Designing a minibinder against a DUF2188 domain-containing protein

The target is a DUF2188 domain-containing protein, possibly just one domain of it, with this sequence: MSESTVRCWLVKREFGDRNIVTIVYATPDGTQYQRRERSSTALQTGSPVTAAADIPESDLEAVSDDEIRERYATEATRTANQYDPDEPI

The starting binder is a helical protein of 88 residues: SVIKLIKEFADKLFNDENIVLNSAVKLFSKIEDEVKKSKLKDSRKDFYKKVIKAVLSWKISQFGGSEEERLEKATKAKKAFSEFLKSQ

Co-folded model of the target and the binder:
């Protein structure tokens, strides 16, 4: 099978230019993240954005800023406490 | 009318705490298309698109992010929608 995955939780959503939605998933400790961009068209036709995603470790980036690490840890914990992993959000 | 659709869109997003991302974007896209199809002047179409984008952006930003980012989006949405209502 492919490389191991880490359960990450949604910590940020943003609607930006050109109708692009930015979504950030982070590890519960806030030390690693993955940023995703989805067009509005892709969101309408694709699978829903869920509270959690299992992300290959090689696709995660380190969070270098201490304040951002703390914020992501807080938000990831909140998401995990409020939602089932596969719940659309 | 397009005006009615925009009012209903804003009301839905302002009041529905449980609307999920995909549903909000789908509704936005339908209204954006109705604005595009309308016989309004281009400047009016641009204004209406700005209004619905500001409302959607505010709703989406309510998940995560900093308090500063959420406040900025709320200010933009309130201003845009107020201008929209006054333009009727």
């Amino acid at each position: 099978m492919s490389e191991s995955t880490v359960r990450c939780w949604l910590v940020k959503r943003e609607f930006g230019d050109r109708n692009i939605v930015t979504i950030v998933y982070a590890t519960p400790d806030g030390t690693q993240y993955q940023r995703r961009e989805r067009s509005s068209t892709a969101l309408q036709t694709g699978s829903p954005v869920t509270a959690a995603a299992d992300i290959p470790e090689s696709d995660l980036e380190a969070v270098s800023d201490d304040e951002i690490r703390e914020r992501y840890a807080t938000e990831a914990t909140r998401t995990a406490n409020q939602y089932d992993p596969d719940e659309p959000i | 009318s397009v005006i009615k659709l925009i009012k209903e869109f804003a009301d839905k997003l302002f009041n529905d705490e449980n609307i999920v991302l995909n549903s909000a974007v789908k509704l936005f896209s339908k209204i954006e298309d109705e604005v595009k199809k309308s016989k309004l002047k281009d400047s009016r179409k641009d204004f209406y698109k700005k209004v619905i984008k500001a409302v959607l952006s505010w709703k989406i930003s309510q998940f995560g992010g900093s308090e500063e980012e959420r406040l900025e989006k709320a200010t933009k949405a309130k201003k845009a929608f107020s201008e929209f209502l006054k333009s009727q």

The site on the target includes a strand running from Leu10 to Phe15, nearby Asn19, a helix bearing Ser40, Leu43 and Gln44, and loop residues such as Val49, Tyr83 and Ile89. All structures and changes in binding here come from computation, not experiment. Substitutions are always in the binder, and each design is built from and compared with the incumbent, the best design so far.

The first design is Leu56→Ile + Ile60→Asp + Glu69→Tyr. Leu56 and Ile60 rest on target Phe15, and Glu69 forms a salt bridge with target Lys12. It ranks far worse, with no reliable placement on the target. Putting a charge against an aromatic ring while removing an ion pair is probably costly.

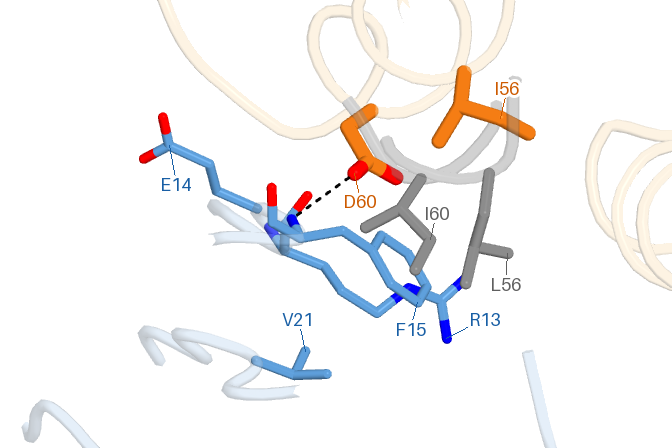
Ile60→Asp and Leu56→Ile near target Arg13 and Phe15, with old side chains gray, new ones orange and target residues blue. Only one of the repeated predictions is pictured each time, with dashes for its possible hydrogen bonds; the text goes by what most predictions agree on, which may be fewer bonds.

Ser29→Leu replaces a serine in the binder's second helix that hydrogen-bonds to target Gln44. Predicted binding is improved, and this design becomes the incumbent. The leucine lies against target Ser40, Thr41 and Gln44, suggesting that covering this helix surface, polar though it is, is worth more than the hydrogen bond.

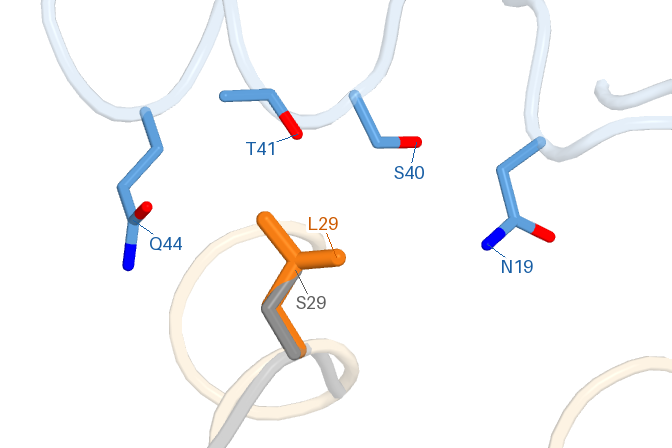
Ser29→Leu beside target Ser40, Thr41 and Gln44.

Next is Leu21→Ile + Leu29→His + Ile60→Lys + Ser66→Asp. Leu21 touches target Arg13, Val21 and Val49, Leu29 the target helix, and Ile60 the strand, while Ser66 grazes target Arg71. The design ranks far worse and yields no trustworthy complex. Lysine near target Arg13 may be unfavorable, but its effect cannot be separated.

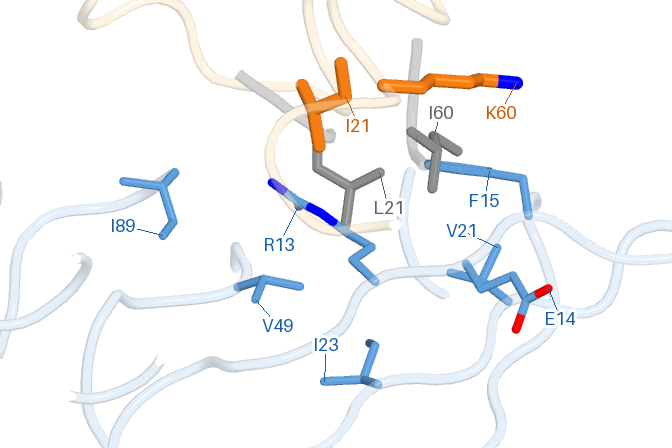
Leu21→Ile and Ile60→Lys with target Arg13, Phe15 and Val49.

Leu21→Ser + Lys26→Phe + Phe28→Glu + Phe63→Arg changes Leu21 again, along with residues touching target Gln44 (Lys26), Phe15 and Asn19 (Phe28), and a patch including Leu10, Arg13, Tyr83 and Ile89 (Phe63). Predicted binding is far weaker, and the binder's position is uncertain. Losing so much nonpolar contact is a likely cause.

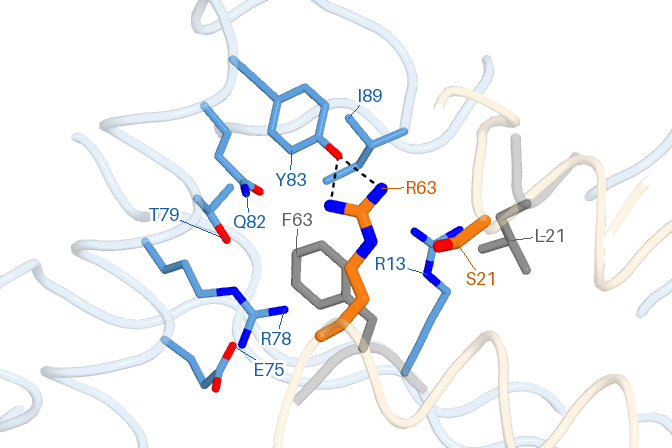
Phe63→Arg and Leu21→Ser with target Arg13, Tyr83 and Ile89.

Leu21→Pro + Lys26→Glu + Phe28→His alters the same contacts with target Gln44 and Phe15, and a leucine whose backbone hydrogen-bonds to that of target Ile89. It ranks far worse, without a dependable docked structure. Proline lacks an amide hydrogen and might disrupt this pairing, while histidine is less hydrophobic than phenylalanine.

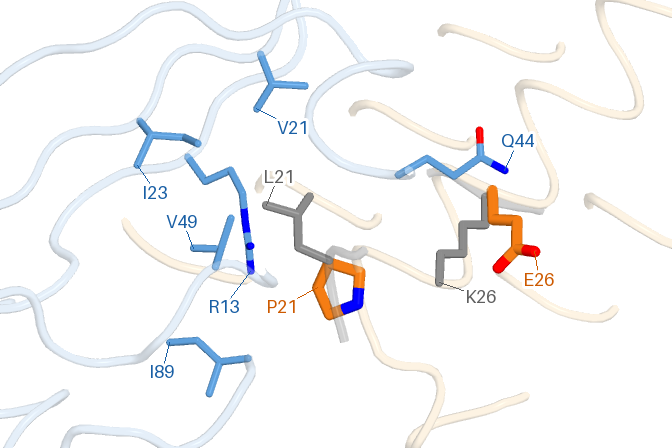
Leu21→Pro and Lys26→Glu with target Gln44, Val49 and Ile89.

In Val20→Trp + Lys26→Gln + Ile60→Asp + Gly64→Arg, the old valine meets target Pro88 and Ile89, Lys26 meets target Gln44, Ile60 covers the strand, and Gly64 skims target Val11 and Lys12. Predicted binding is greatly reduced. No clear arrangement emerges, so crowding and misplaced charge are only possibilities.

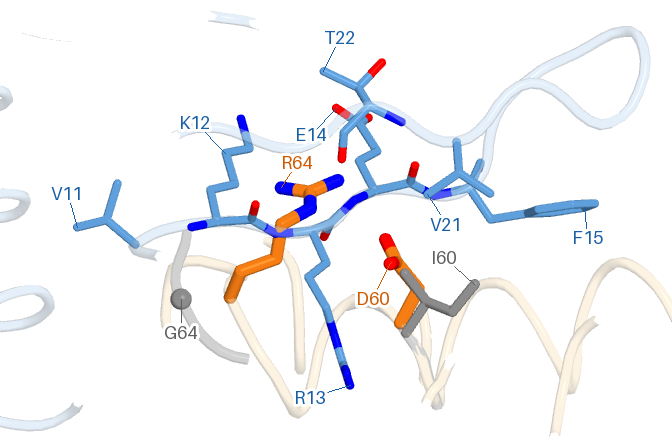
Gly64→Arg and Ile60→Asp laid onto the earlier design's pose, near target Val11, Lys12 and Phe15.

Asn22→Gln lengthens a side chain that hydrogen-bonds to the target backbone at Leu43 and Val49 and touches Pro48. Predicted binding is essentially unchanged, so the incumbent stays. Glutamine bonds to the backbone of target Leu43, Gln44 and Gly46, apparently an even trade.

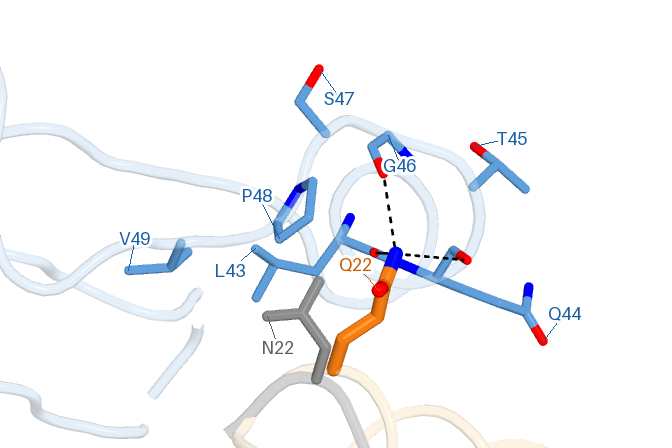
Asn22→Gln beside target Leu43, Gln44 and Gly46.

Glu32→Asp + Ile60→His + Phe63→Met + Glu69→Asp shortens the acids that reach target Asn19 and Lys12 and replaces the hydrophobic residues along target Arg13. It ranks far worse. His60 hydrogen-bonds to that arginine, but Asp32 loses its partner, Met63 gives up target Tyr83, and Asp69 sits near the like-charged target Glu14. The shorter acids may lack the necessary reach.

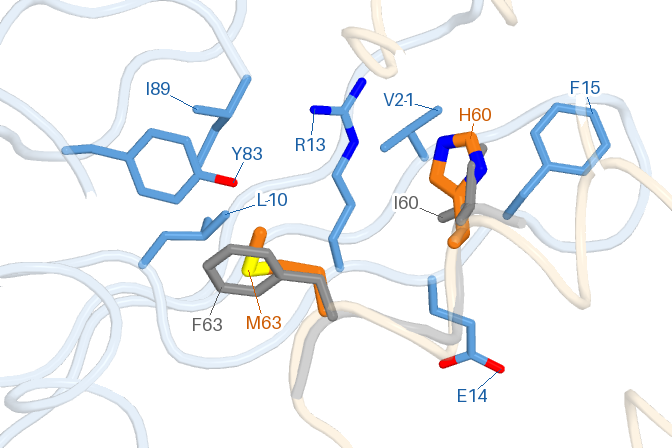
Phe63→Met and Ile60→His with target Arg13, Phe15 and Tyr83.

Now consider Ile31→Val + Ile60→Val + Ser61→Gly. Ile31 has no lasting target contact, Ile60 lies on target Arg13, Glu14 and Phe15, and Ser61 only brushes that arginine. The design ranks better, and all three substitutions carry forward. Val60 keeps the isoleucine's contacts, and binder Leu21 now touches target Leu43. Smaller residues may let the binder settle more snugly, though the contacts offer no firm explanation.

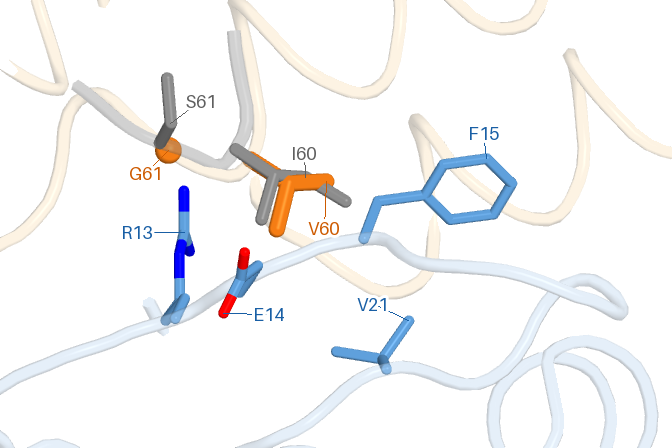
Ile60→Val and Ser61→Gly beside target Arg13, Glu14 and Phe15.

Leu56→Met + Gly64→Val + Ser66→Trp + Arg70→Trp changes residues lying, respectively, on target Phe15, beside Val11, against Arg71 and near the like-charged Arg78. It is predicted to bind more weakly. Val64 gains packing with target Val11 and Lys12, but backbone hydrogen bonds from binder Phe63 to target Arg13 and binder Gly65 to target Val11 disappear. The loop may need glycine's flexibility to pair with the strand.

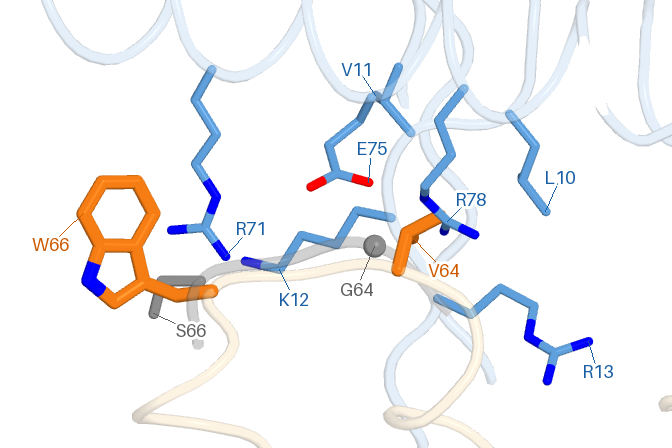
Gly64→Val and Ser66→Trp with target Val11, Lys12 and Arg71.

In Leu13→Met + Asn22→Gln + Ser57→Ala + Phe63→Ile, binder Leu13 makes no steady contact, Asn22 now only grazes target Leu43 and Pro48, Ser57 touches target Phe15, and Phe63 covers the patch around target Tyr83. Predicted binding is stronger, making this the incumbent. Gln22 hydrogen-bonds to the backbone of target Leu43 and Gly46, Ala57 stays on the ring, and Ile63 retains target Arg13, Tyr83 and Ile89. Glutamine alone made little difference earlier, so the gain may come from the other substitutions or the changed context.

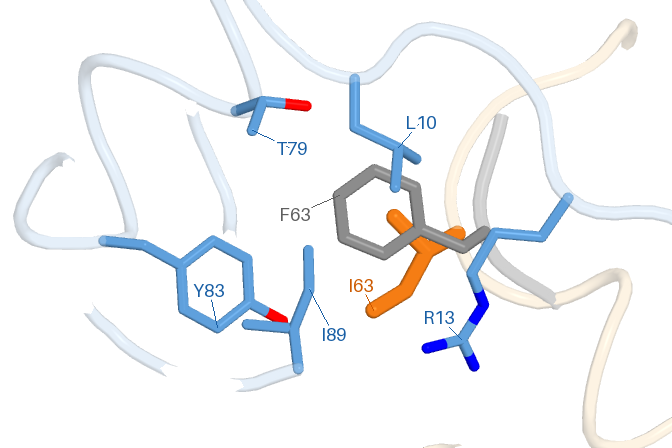
Phe63→Ile among target Arg13, Tyr83 and Ile89.

Val60→Ala + Ile63→Ala + Glu69→Asn + Lys73→Asn changes the side chains along target Arg13, the partner of target Lys12, and a lysine just reaching target Glu14. It ranks worse. Ala60 packs only against target Phe15, Ala63 hardly meets the target, and the salt bridge is gone. Alanine probably leaves too much space unfilled.

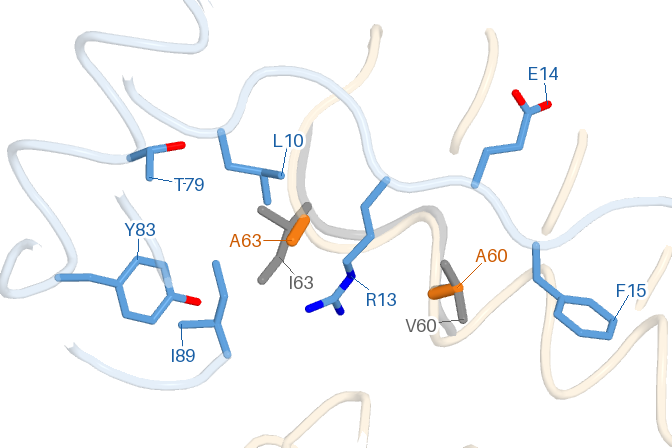
Ile63→Ala and Val60→Ala with target Arg13, Phe15 and Tyr83.

Leu21→Ile + Glu32→Tyr + Val60→Trp replaces residues contacting target Leu43 and Val49, Asn19, and the strand, respectively. Predicted binding is far weaker. Tyr32 loses the hydrogen bond, and although Trp60 reaches target Val21, binder Ile63 leaves target Ile89 and binder Gly65 unpairs from target Val11. The bulky indole may push the loop away.

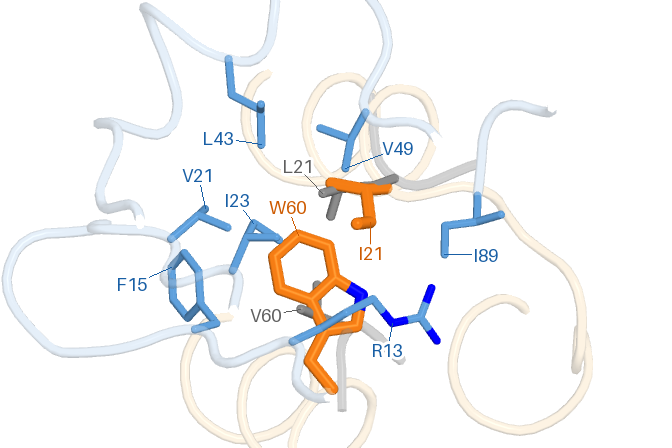
Leu21→Ile and Val60→Trp with target Arg13, Phe15 and Val21.

Ile63→Phe + Gly65→Ser + Arg70→Leu restores the ring beside target Tyr83 and changes both the glycine paired with target Val11 and the arginine near target Arg78. The design ranks about the same and is not kept. Phe63 touches more of the target and the like-charge contact vanishes, but Ser65 loses the backbone bond. These effects may cancel.

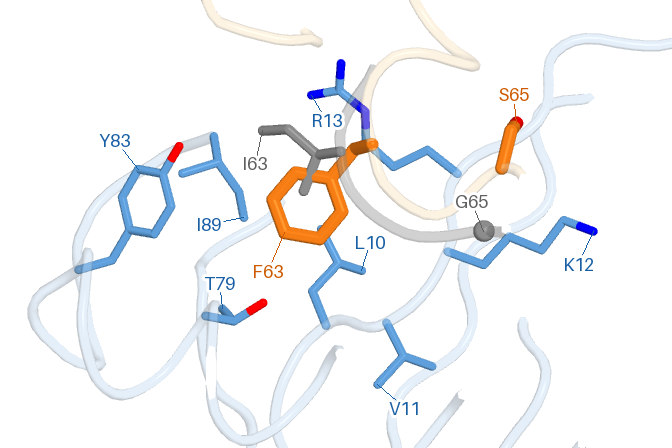
Ile63→Phe and Gly65→Ser with target Val11, Arg13 and Tyr83.

In Leu21→Trp + Phe28→Val + Gly64→Trp + Gly65→Glu, the leucine touches target Leu43 and Val49, the phenylalanine meets target Phe15, and the glycines follow the strand. It ranks far worse, with no convincing bound structure. The larger residues plausibly cannot fit where the chains approach closely.

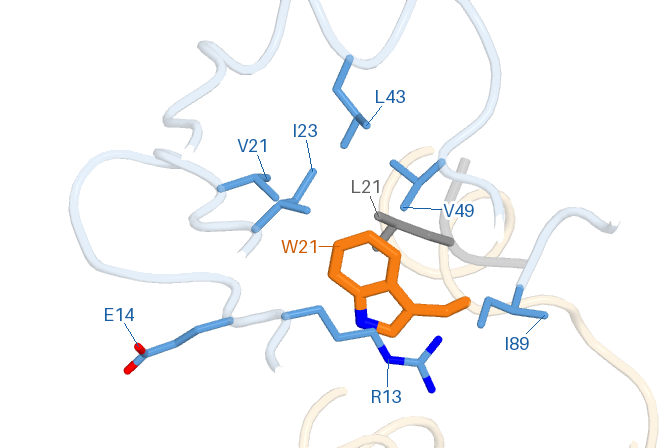
Leu21→Trp among target Arg13, Leu43, Val49 and Ile89.

Phe28→Lys + Glu32→Phe + Gly64→His + Ser66→Gly alters residues facing target Phe15, Asn19, Val11 and Arg71, respectively. Predicted binding is sharply reduced, and the binder cannot be placed reliably. Exchanging aromatic and charged character at positions 28 and 32 probably mismatches both with their partners.

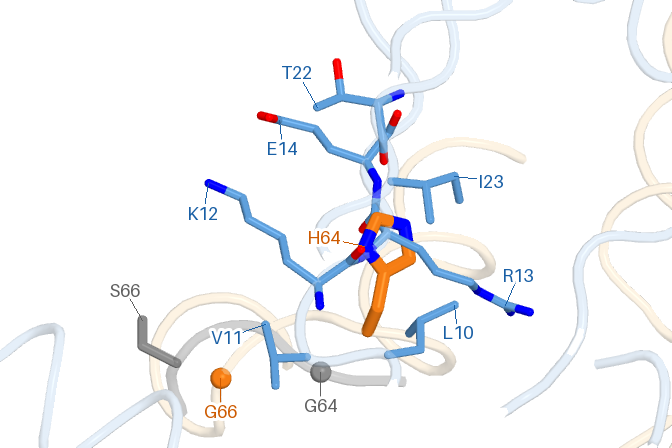
Gly64→His and Ser66→Gly laid onto the earlier design's pose, near target Val11, Lys12 and Arg13.

Leu21→Phe + Leu56→Ile + Glu69→Leu changes the leucines on target Val49 and Phe15 and the acid paired with target Lys12. It ranks worse. Phe21 adds contact with target Val21 and Ile56 keeps its partner, but the salt bridge is lost, and binder Val20 and Val25 leave target Ile89 and Leu43. Either the missing charge or displacement by the ring could be responsible.

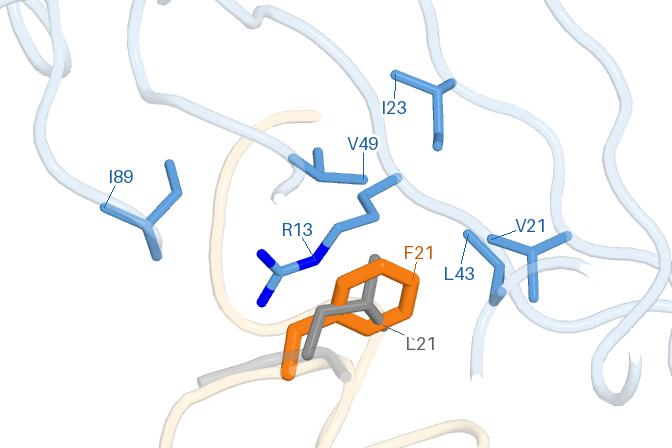
Leu21→Phe among target Val21, Leu43, Val49 and Ile89.

The best design overall carries Leu13→Met + Asn22→Gln + Ser29→Leu + Ile31→Val + Ser57→Ala + Ile60→Val + Ser61→Gly + Phe63→Ile. It ranks far better than the start and has a confidently predicted interface. Its sequence is: SVIKLIKEFADKMFNDENIVLQSAVKLFLKVEDEVKKSKLKDSRKDFYKKVIKAVLAWKVGQIGGSEEERLEKATKAKKAFSEFLKSQ

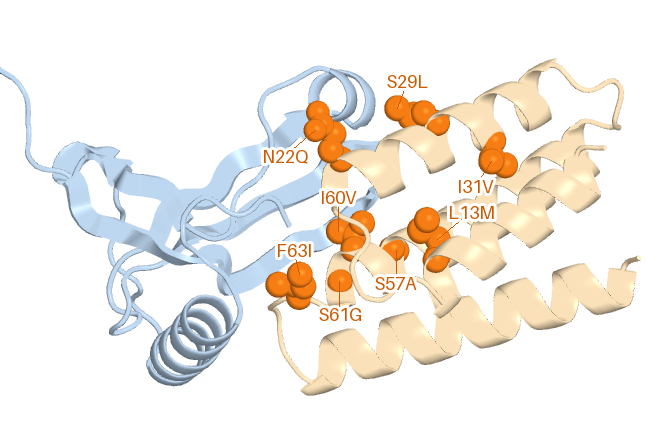
The final complex, with the target pale blue, the binder pale orange and side chains that differ from the start as orange spheres.

Against this target, the predictions favor closely fitted nonpolar side chains. On the binder's second helix, these are Leu21 by target Leu43 and Val49, and Leu29 on target Ser40 and Gln44, the only gain traced to a single substitution. Binder Phe28, Leu56, Ala57 and Val60 surround target Phe15. Position 60 appears to suit valine or isoleucine, and position 63 isoleucine or phenylalanine.

The favored designs also pair the binder's backbone with target Val11, Arg13 and Ile89, retain glycines at 64 and 65, and keep glutamates at 32 and 69 to reach target Asn19 and Lys12. Asparagine or glutamine can serve at 22. The predictions argue against charge at 28, 60 or 63, alanine at 60 and 63, and added bulk at 21, 60 or 64, though each of these warnings rests on designs with several substitutions at once.